# A minibinder on the strands of a lactonase-family propeller

The target was a beta-propeller fold lactonase family protein from Micromonosporaceae, possibly one domain of it.

Target sequence: MLYVANRGADTIAVFELTPALRRIAEVPCGGAWPRDLAIANNRIHAANQNSDTVVTFTTGRTPTPTGEVLHTGSPTCVLP

Starting minibinder, 69 residues: SAHTYILDLKDSDYPLFNPKDPDQTMLIEGAKIRINLKKSSSGKRRSLKGETITYSYDAKTKVIKFTIQ

This is the structural model for those sequences.
């Protein structure tokens, strides 16, 4: 699975790799200006710099907000 | 077996390019890759499953290539 943070559009794009590289979903990042993505403990974390949040998603073909939101000053990096 | 993937950032189906902020982040099989869209780069990462990911970005063509093996 390939996940891409789209700043400006403020989305996470999802691509499958098998059988071929294909975009299969695009979901809101839950904030503004997703500057960083990380995977840890079967979760995706989006660091949304301009909304001062880290939003947590399920993994898989259609990442879904878990409801977990961390408020932190202008996050630019999420460490696993 | 190695498989090579090609991601052309000029393709209208890939909204990855933002000229106001050329810094892009992606997760390839759980491995984090950060690139500067104005500067060619390459590197290696490990996937969550322990696979080797080799990537390159060509700033002239706006193409990312990566191999998973």

All structures and binding effects here were computed, not observed experimentally.

The binder's second strand paired with the target, Thr25 and Leu27 making backbone hydrogen bonds to target Ala5 and Tyr3. At one end, binder Asp21 and Asp23 met a basic patch formed by target Arg7 and Arg35. Binder Tyr5, Leu7 and Met26 covered a hydrophobic surface including target Leu2, Val4, Leu17 and Leu21. Each step altered the template, meaning the best design so far.

## The second and third strands

Step 1 combined D23Q and K32F, and predicted affinity stayed put. Binder Gln23 kept the backbone hydrogen bond to target Arg7 but lost the salt bridge to Arg35. Binder Phe32 still lay against target Asp36, without the lysine's salt bridge or its hydrogen bonds to the Leu37 and Val78 backbones. These polar links seemed dispensable, although a new contact between binder Gln24 and target Val4 may have compensated.

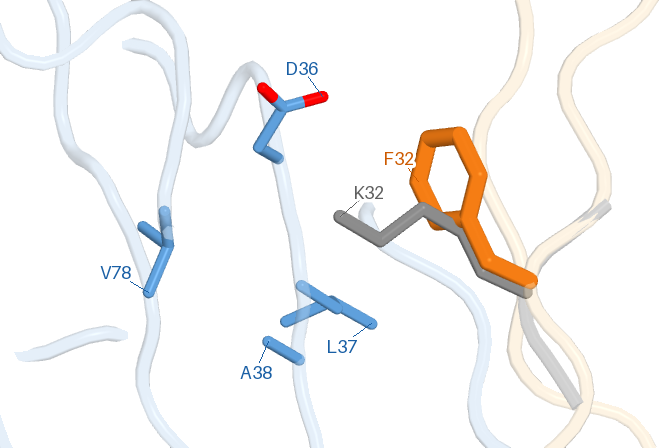
K32F beside target Asp36, Leu37, Ala38 and Val78, with the old side chain gray, the new one orange and target residues blue. Dashes in these pictures mark polar contacts in a single prediction; the text follows the consensus of the predictions, so the two can differ.

Given L27Y and I28V in step 2, the variant was expected to bind less well than the template. Binder Tyr27 gained a hydrogen bond to the target's Leu37 backbone but stopped nestling against Tyr3, while Val28, like the isoleucine, only grazed the target. Nearby, binder Thr25 lost its hydrogen bonds to target Ala5 and Arg35. The larger ring may have disturbed the strand pairing, though neither substitution was tested alone.

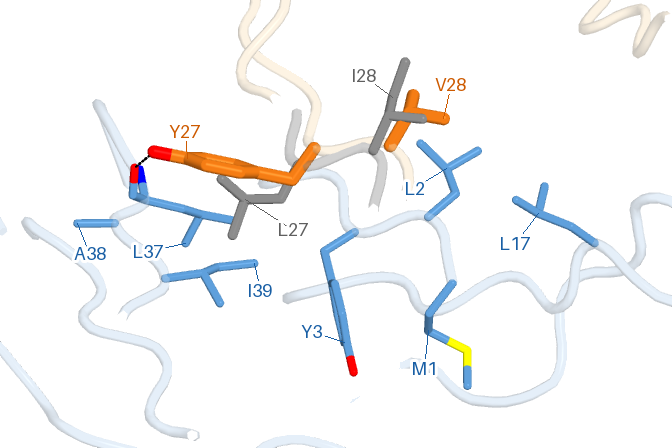
L27Y and I28V among target Met1, Leu2, Tyr3, Leu17 and Leu37 to Ile39.

With L7V and R34K in step 3, modelled affinity remained about where it was. Binder Val7 reached target Leu21 as the leucine had. Binder Arg34 had sat near the like charges of target Arg7 and Arg35, whereas Lys34 merely brushed Asp36 and Thr76. Any relief of repulsion brought no net benefit.

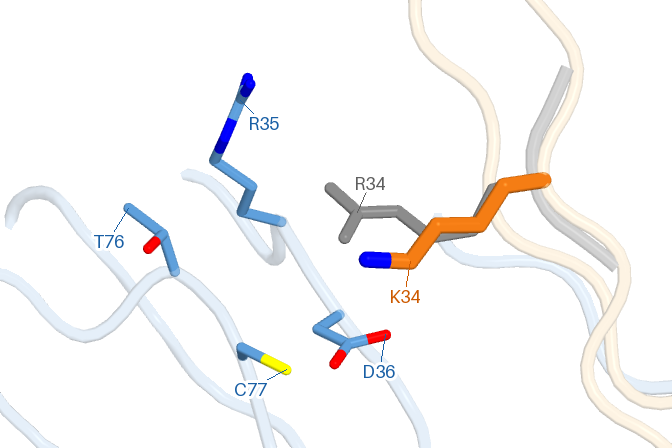
R34K near target Arg35, Asp36, Thr76 and Cys77.

## Around target Val4 and Arg7

Step 4 introduced L16F, and affinity was predicted to hold steady. In the binder's loop, Leu16 had rested on target Val4, but the phenylalanine only skimmed Asn6 and Arg7. Binder Asn18 lost its hydrogen bond to target Arg7, while Asp23 gained a salt bridge there and Gln24 reached Val4. The exchanges apparently balanced.

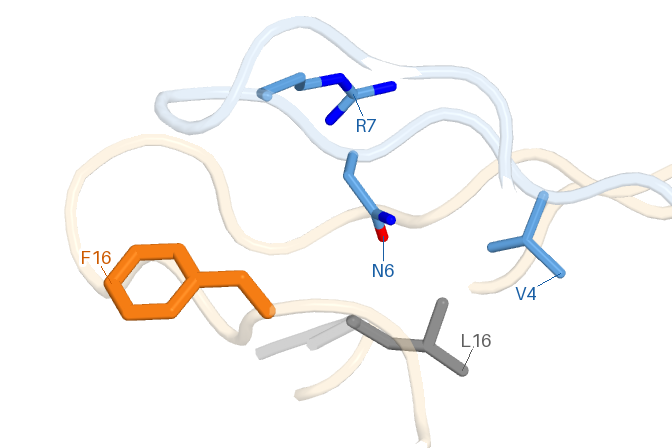
L16F with target Val4, Asn6 and Arg7.

Given D23E and I28L in step 5, the design was expected to surpass the template. Binder Glu23, one methylene longer than aspartate, lay along target Arg7 and formed salt bridges with both it and Arg35. Binder Leu28 settled onto target Leu2 and Leu17, where isoleucine had made only glancing contact, although binder Phe66 left Leu17. Better reach to the charges or a snugger hydrophobic fit could each explain the gain. This variant became the template.

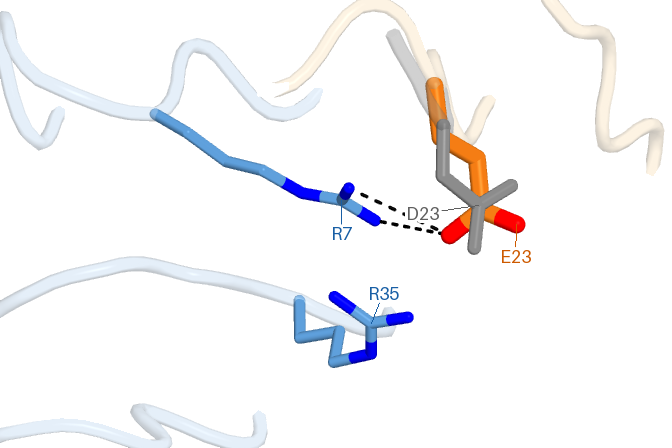
D23E with target Arg7 and Arg35.

## The first strand and the central pairing

Step 6 paired Y5H with T25W, and predicted affinity decreased. Binder His5 kept target Leu17 but lost Leu21. Binder Trp25 still touched target Asp36, but threonine's backbone pairing with Ala5 and hydrogen bonds to Arg7 and Arg35 were gone. A small hydroxyl-bearing residue probably suited this polar spot better than a bulky indole, though the histidine may also have cost something.

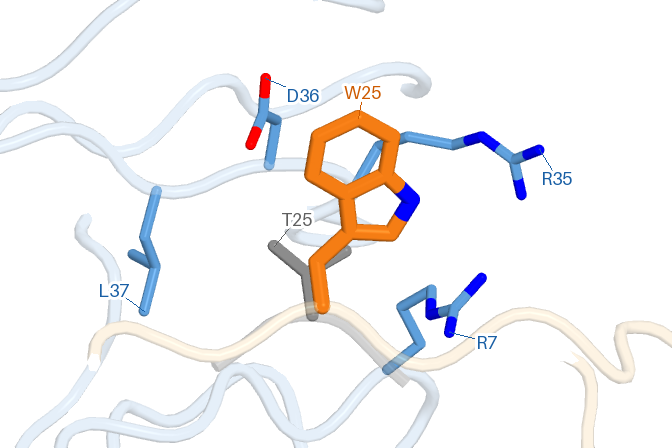
T25W beside target Arg7, Arg35, Asp36 and Leu37.

Step 7 tried Y5F and G30Y, and the variant was expected to fall short of the template. Binder Phe5, like histidine before it, held target Leu17 but not Leu21, and binder Leu7 slipped off target Phe15. In the loop after the binder's second strand, Gly30 had scarcely reached target Ile39, while Tyr30 leaned on both Ile39 and Tyr3. That added contact evidently did not outweigh the pair's costs.

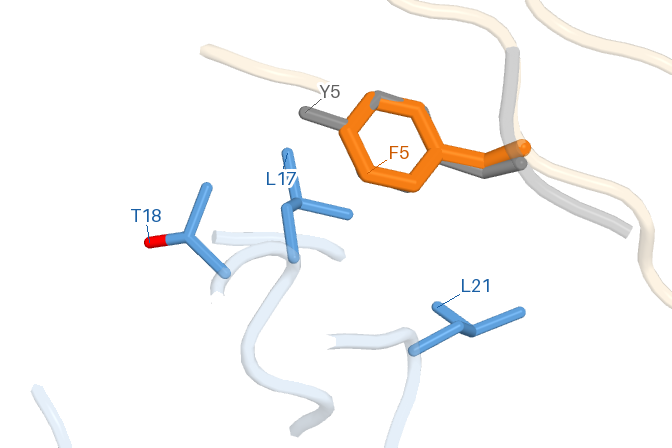
Y5F with target Leu17, Thr18 and Leu21.

## The loops flanking the second strand

With D21N and M26F in step 8, computed affinity was essentially unchanged. Binder Asp21 had formed salt bridges with target Arg7 and Arg35 and a hydrogen bond to Trp33, whereas neutral Asn21 only grazed Arg7 and Trp33. Binder Phe26 covered target Leu2 and Val4 as methionine had. The charge at 21 appeared unnecessary, perhaps because binder Glu23 already served both arginines.

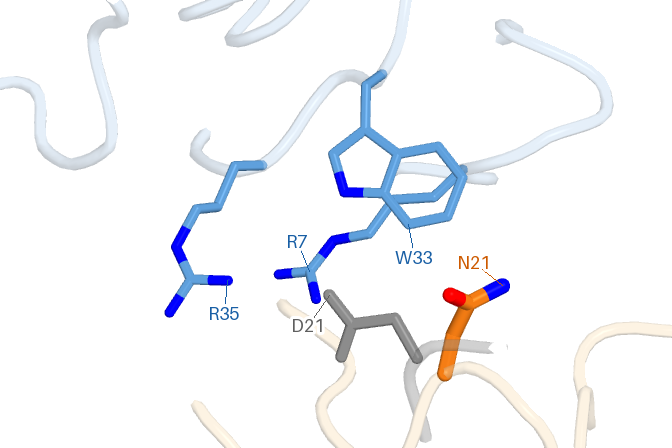
D21N facing target Arg7, Trp33 and Arg35.

After N18S and L27V in step 9, affinity was predicted to stay level. Binder Ser18 gave up asparagine's contacts with target Arg7 and Trp33. Binder Val27 kept the backbone pairing with target Tyr3 and its hold on Leu37 and Ile39, but covered less of Tyr3 and Ala38. A smaller aliphatic side chain seemed adequate here.

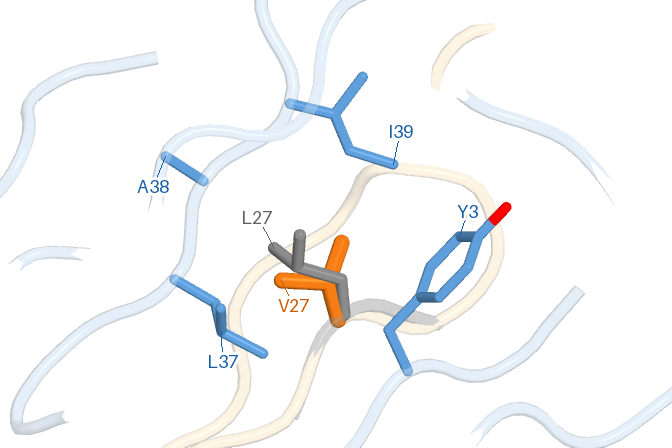
L27V against target Tyr3, Leu37, Ala38 and Ile39.

Given G30M alone in step 10, the variant was expected to bind far more weakly than the template. Binder Met30 gained contact with target Ile39, yet binder Tyr5 lost target Leu21 and Leu7 lost Phe15. The same losses had accompanied G30Y with Y5F. Glycine may allow a loop conformation that larger residues resist, with consequences reaching the first strand.

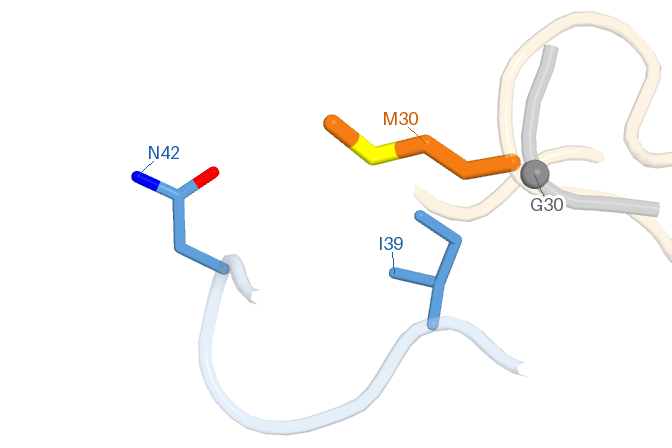
G30M near target Ile39 and Asn42.

With I6R and D21S in step 11, predicted affinity rose. Arg6, on the binder's first strand, was as marginal to target Leu21 as isoleucine had been. Binder Ser21 traded aspartate's salt bridges for a hydrogen bond to target Arg7 and stayed against Trp33. A small neutral residue may sit more easily near Glu23, but the contacts did not show which substitution helped. Both were carried forward.

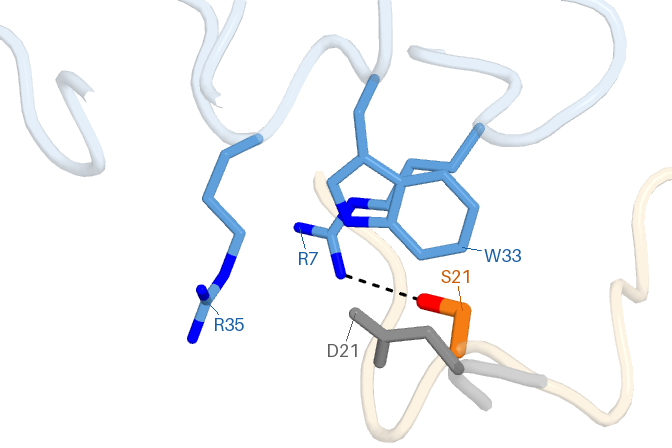
D21S with target Arg7, Trp33 and Arg35.

## Positions at the margins

Step 12 combined R6G and Q24F, and affinity was predicted to stay much the same, so the template stood. Binder Gly6 remained peripheral, and Phe24 lay on target Val4 as glutamine had. Binder Tyr5 and Phe66 gained contacts with target Leu17. Arg6 therefore seemed inessential, unless these gains masked its loss.

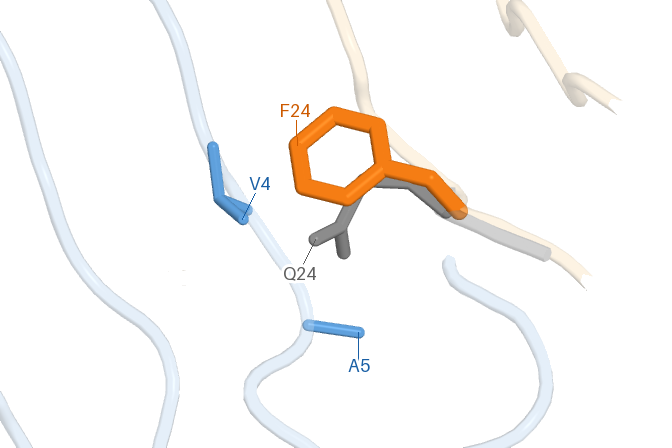
Q24F beside target Val4 and Ala5.

Given V63K in step 13, the design was expected to outperform the template. Neither residue at this position on the binder's sixth strand made lasting contact with the target. Elsewhere, binder Leu27 gained contact with target Ile39 as Leu48 lost it, and binder Glu23 and Arg34 shed contacts with target Arg7 and Thr76, respectively. These shifts did not explain the improvement. The variant became the template.

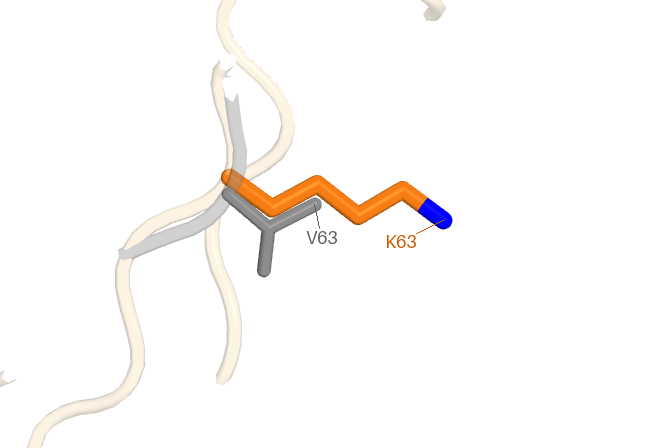
V63K, with no target residue close enough to be drawn.

## Binder Tyr14 and the second strand

With Y14H and M26W in step 14, modelled affinity fell. Binder Tyr14, which in this template lay against target Arg23, gave way to a histidine with no stable contact. Binder Trp26 covered target Leu2 and Val4, as methionine and phenylalanine had. The lost tyrosine contact was the likelier cause, although tryptophan's bulk could not be excluded.

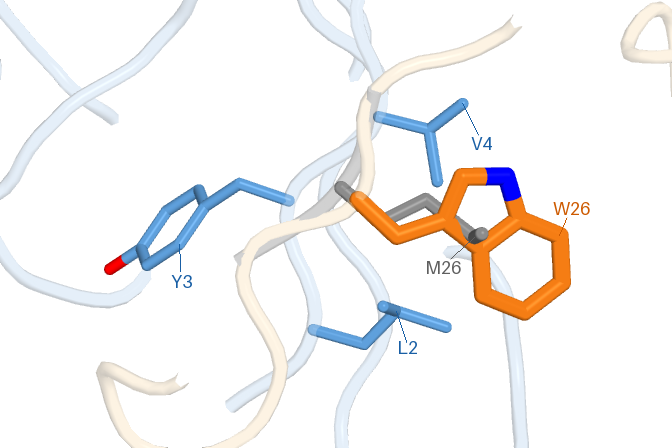
M26W over target Leu2, Tyr3 and Val4.

Step 15 brought S21H and L27K, and predicted affinity dropped sharply. The variant could not be placed reliably on the target, so its contacts were unknown. In the template, binder Ser21 had hydrogen-bonded to target Arg7, and Leu27 had lain among Tyr3, Leu37, Ala38 and Ile39. Burying a charge in that hydrophobic site would plausibly be costly, and histidine may also have crowded Arg7.

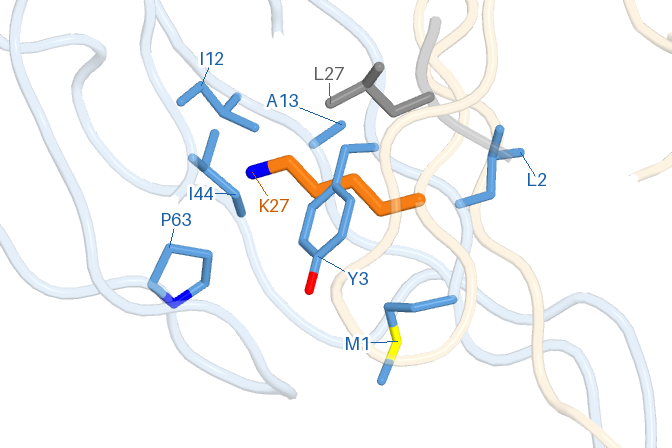
L27K, with the variant laid onto the earlier design's pose, near target Met1, Leu2, Tyr3, Ile12, Ala13, Ile44 and Pro63.

Given Y14D alone in step 16, the variant was expected to fall far below the template. Although its charge might have complemented target Arg23, binder Asp14 formed no persistent contact. Together with the histidine result, this suggested that the position needed tyrosine's reach and broad aromatic face.

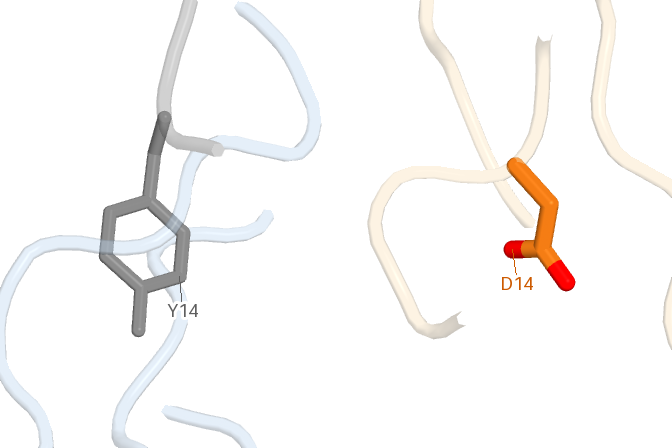
Y14D, with the old binder laid onto the new pose and no target residue close enough to be drawn.

## What the target asks of a binder

The best design came from step 13 and carried I6R, D21S, D23E, I28L and V63K. It was predicted to bind far better than the starting design, with a confidently modelled interface.

Final sequence: SAHTYRLDLKDSDYPLFNPKSPEQTMLLEGAKIRINLKKSSSGKRRSLKGETITYSYDAKTKKIKFTIQ

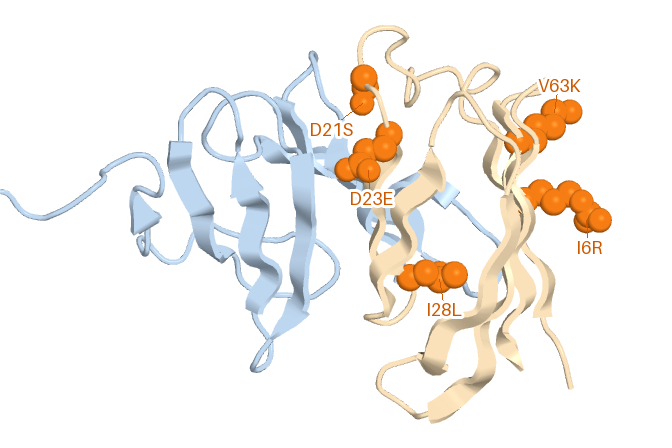
The whole final complex, with the target pale blue, the binder pale orange and side chains that differ from the start as orange spheres.

The predictions favored a binder strand paired with target Met1, Tyr3 and Ala5. Along it, they favored threonine at binder position 25, a hydrophobic residue such as methionine or phenylalanine at 26, leucine or valine at 27, and leucine at 28 against target Leu2 and Leu17. At the target's arginine patch, the preferred combination was binder Glu23 with a small polar Ser21, and additional salt bridges did not reliably help. Binder Tyr5 and an aliphatic residue at 7 covered target Leu17 and Leu21, while Lys63 helped for reasons the contacts left unclear.

The clearest predicted penalties came from replacing binder Gly30 with methionine or Tyr14 with aspartate, so both native residues appeared worth keeping. Tryptophan at 25, tyrosine or lysine at 27, histidine at 21 and replacements for Tyr5 also looked best avoided, though each was tested only alongside another substitution.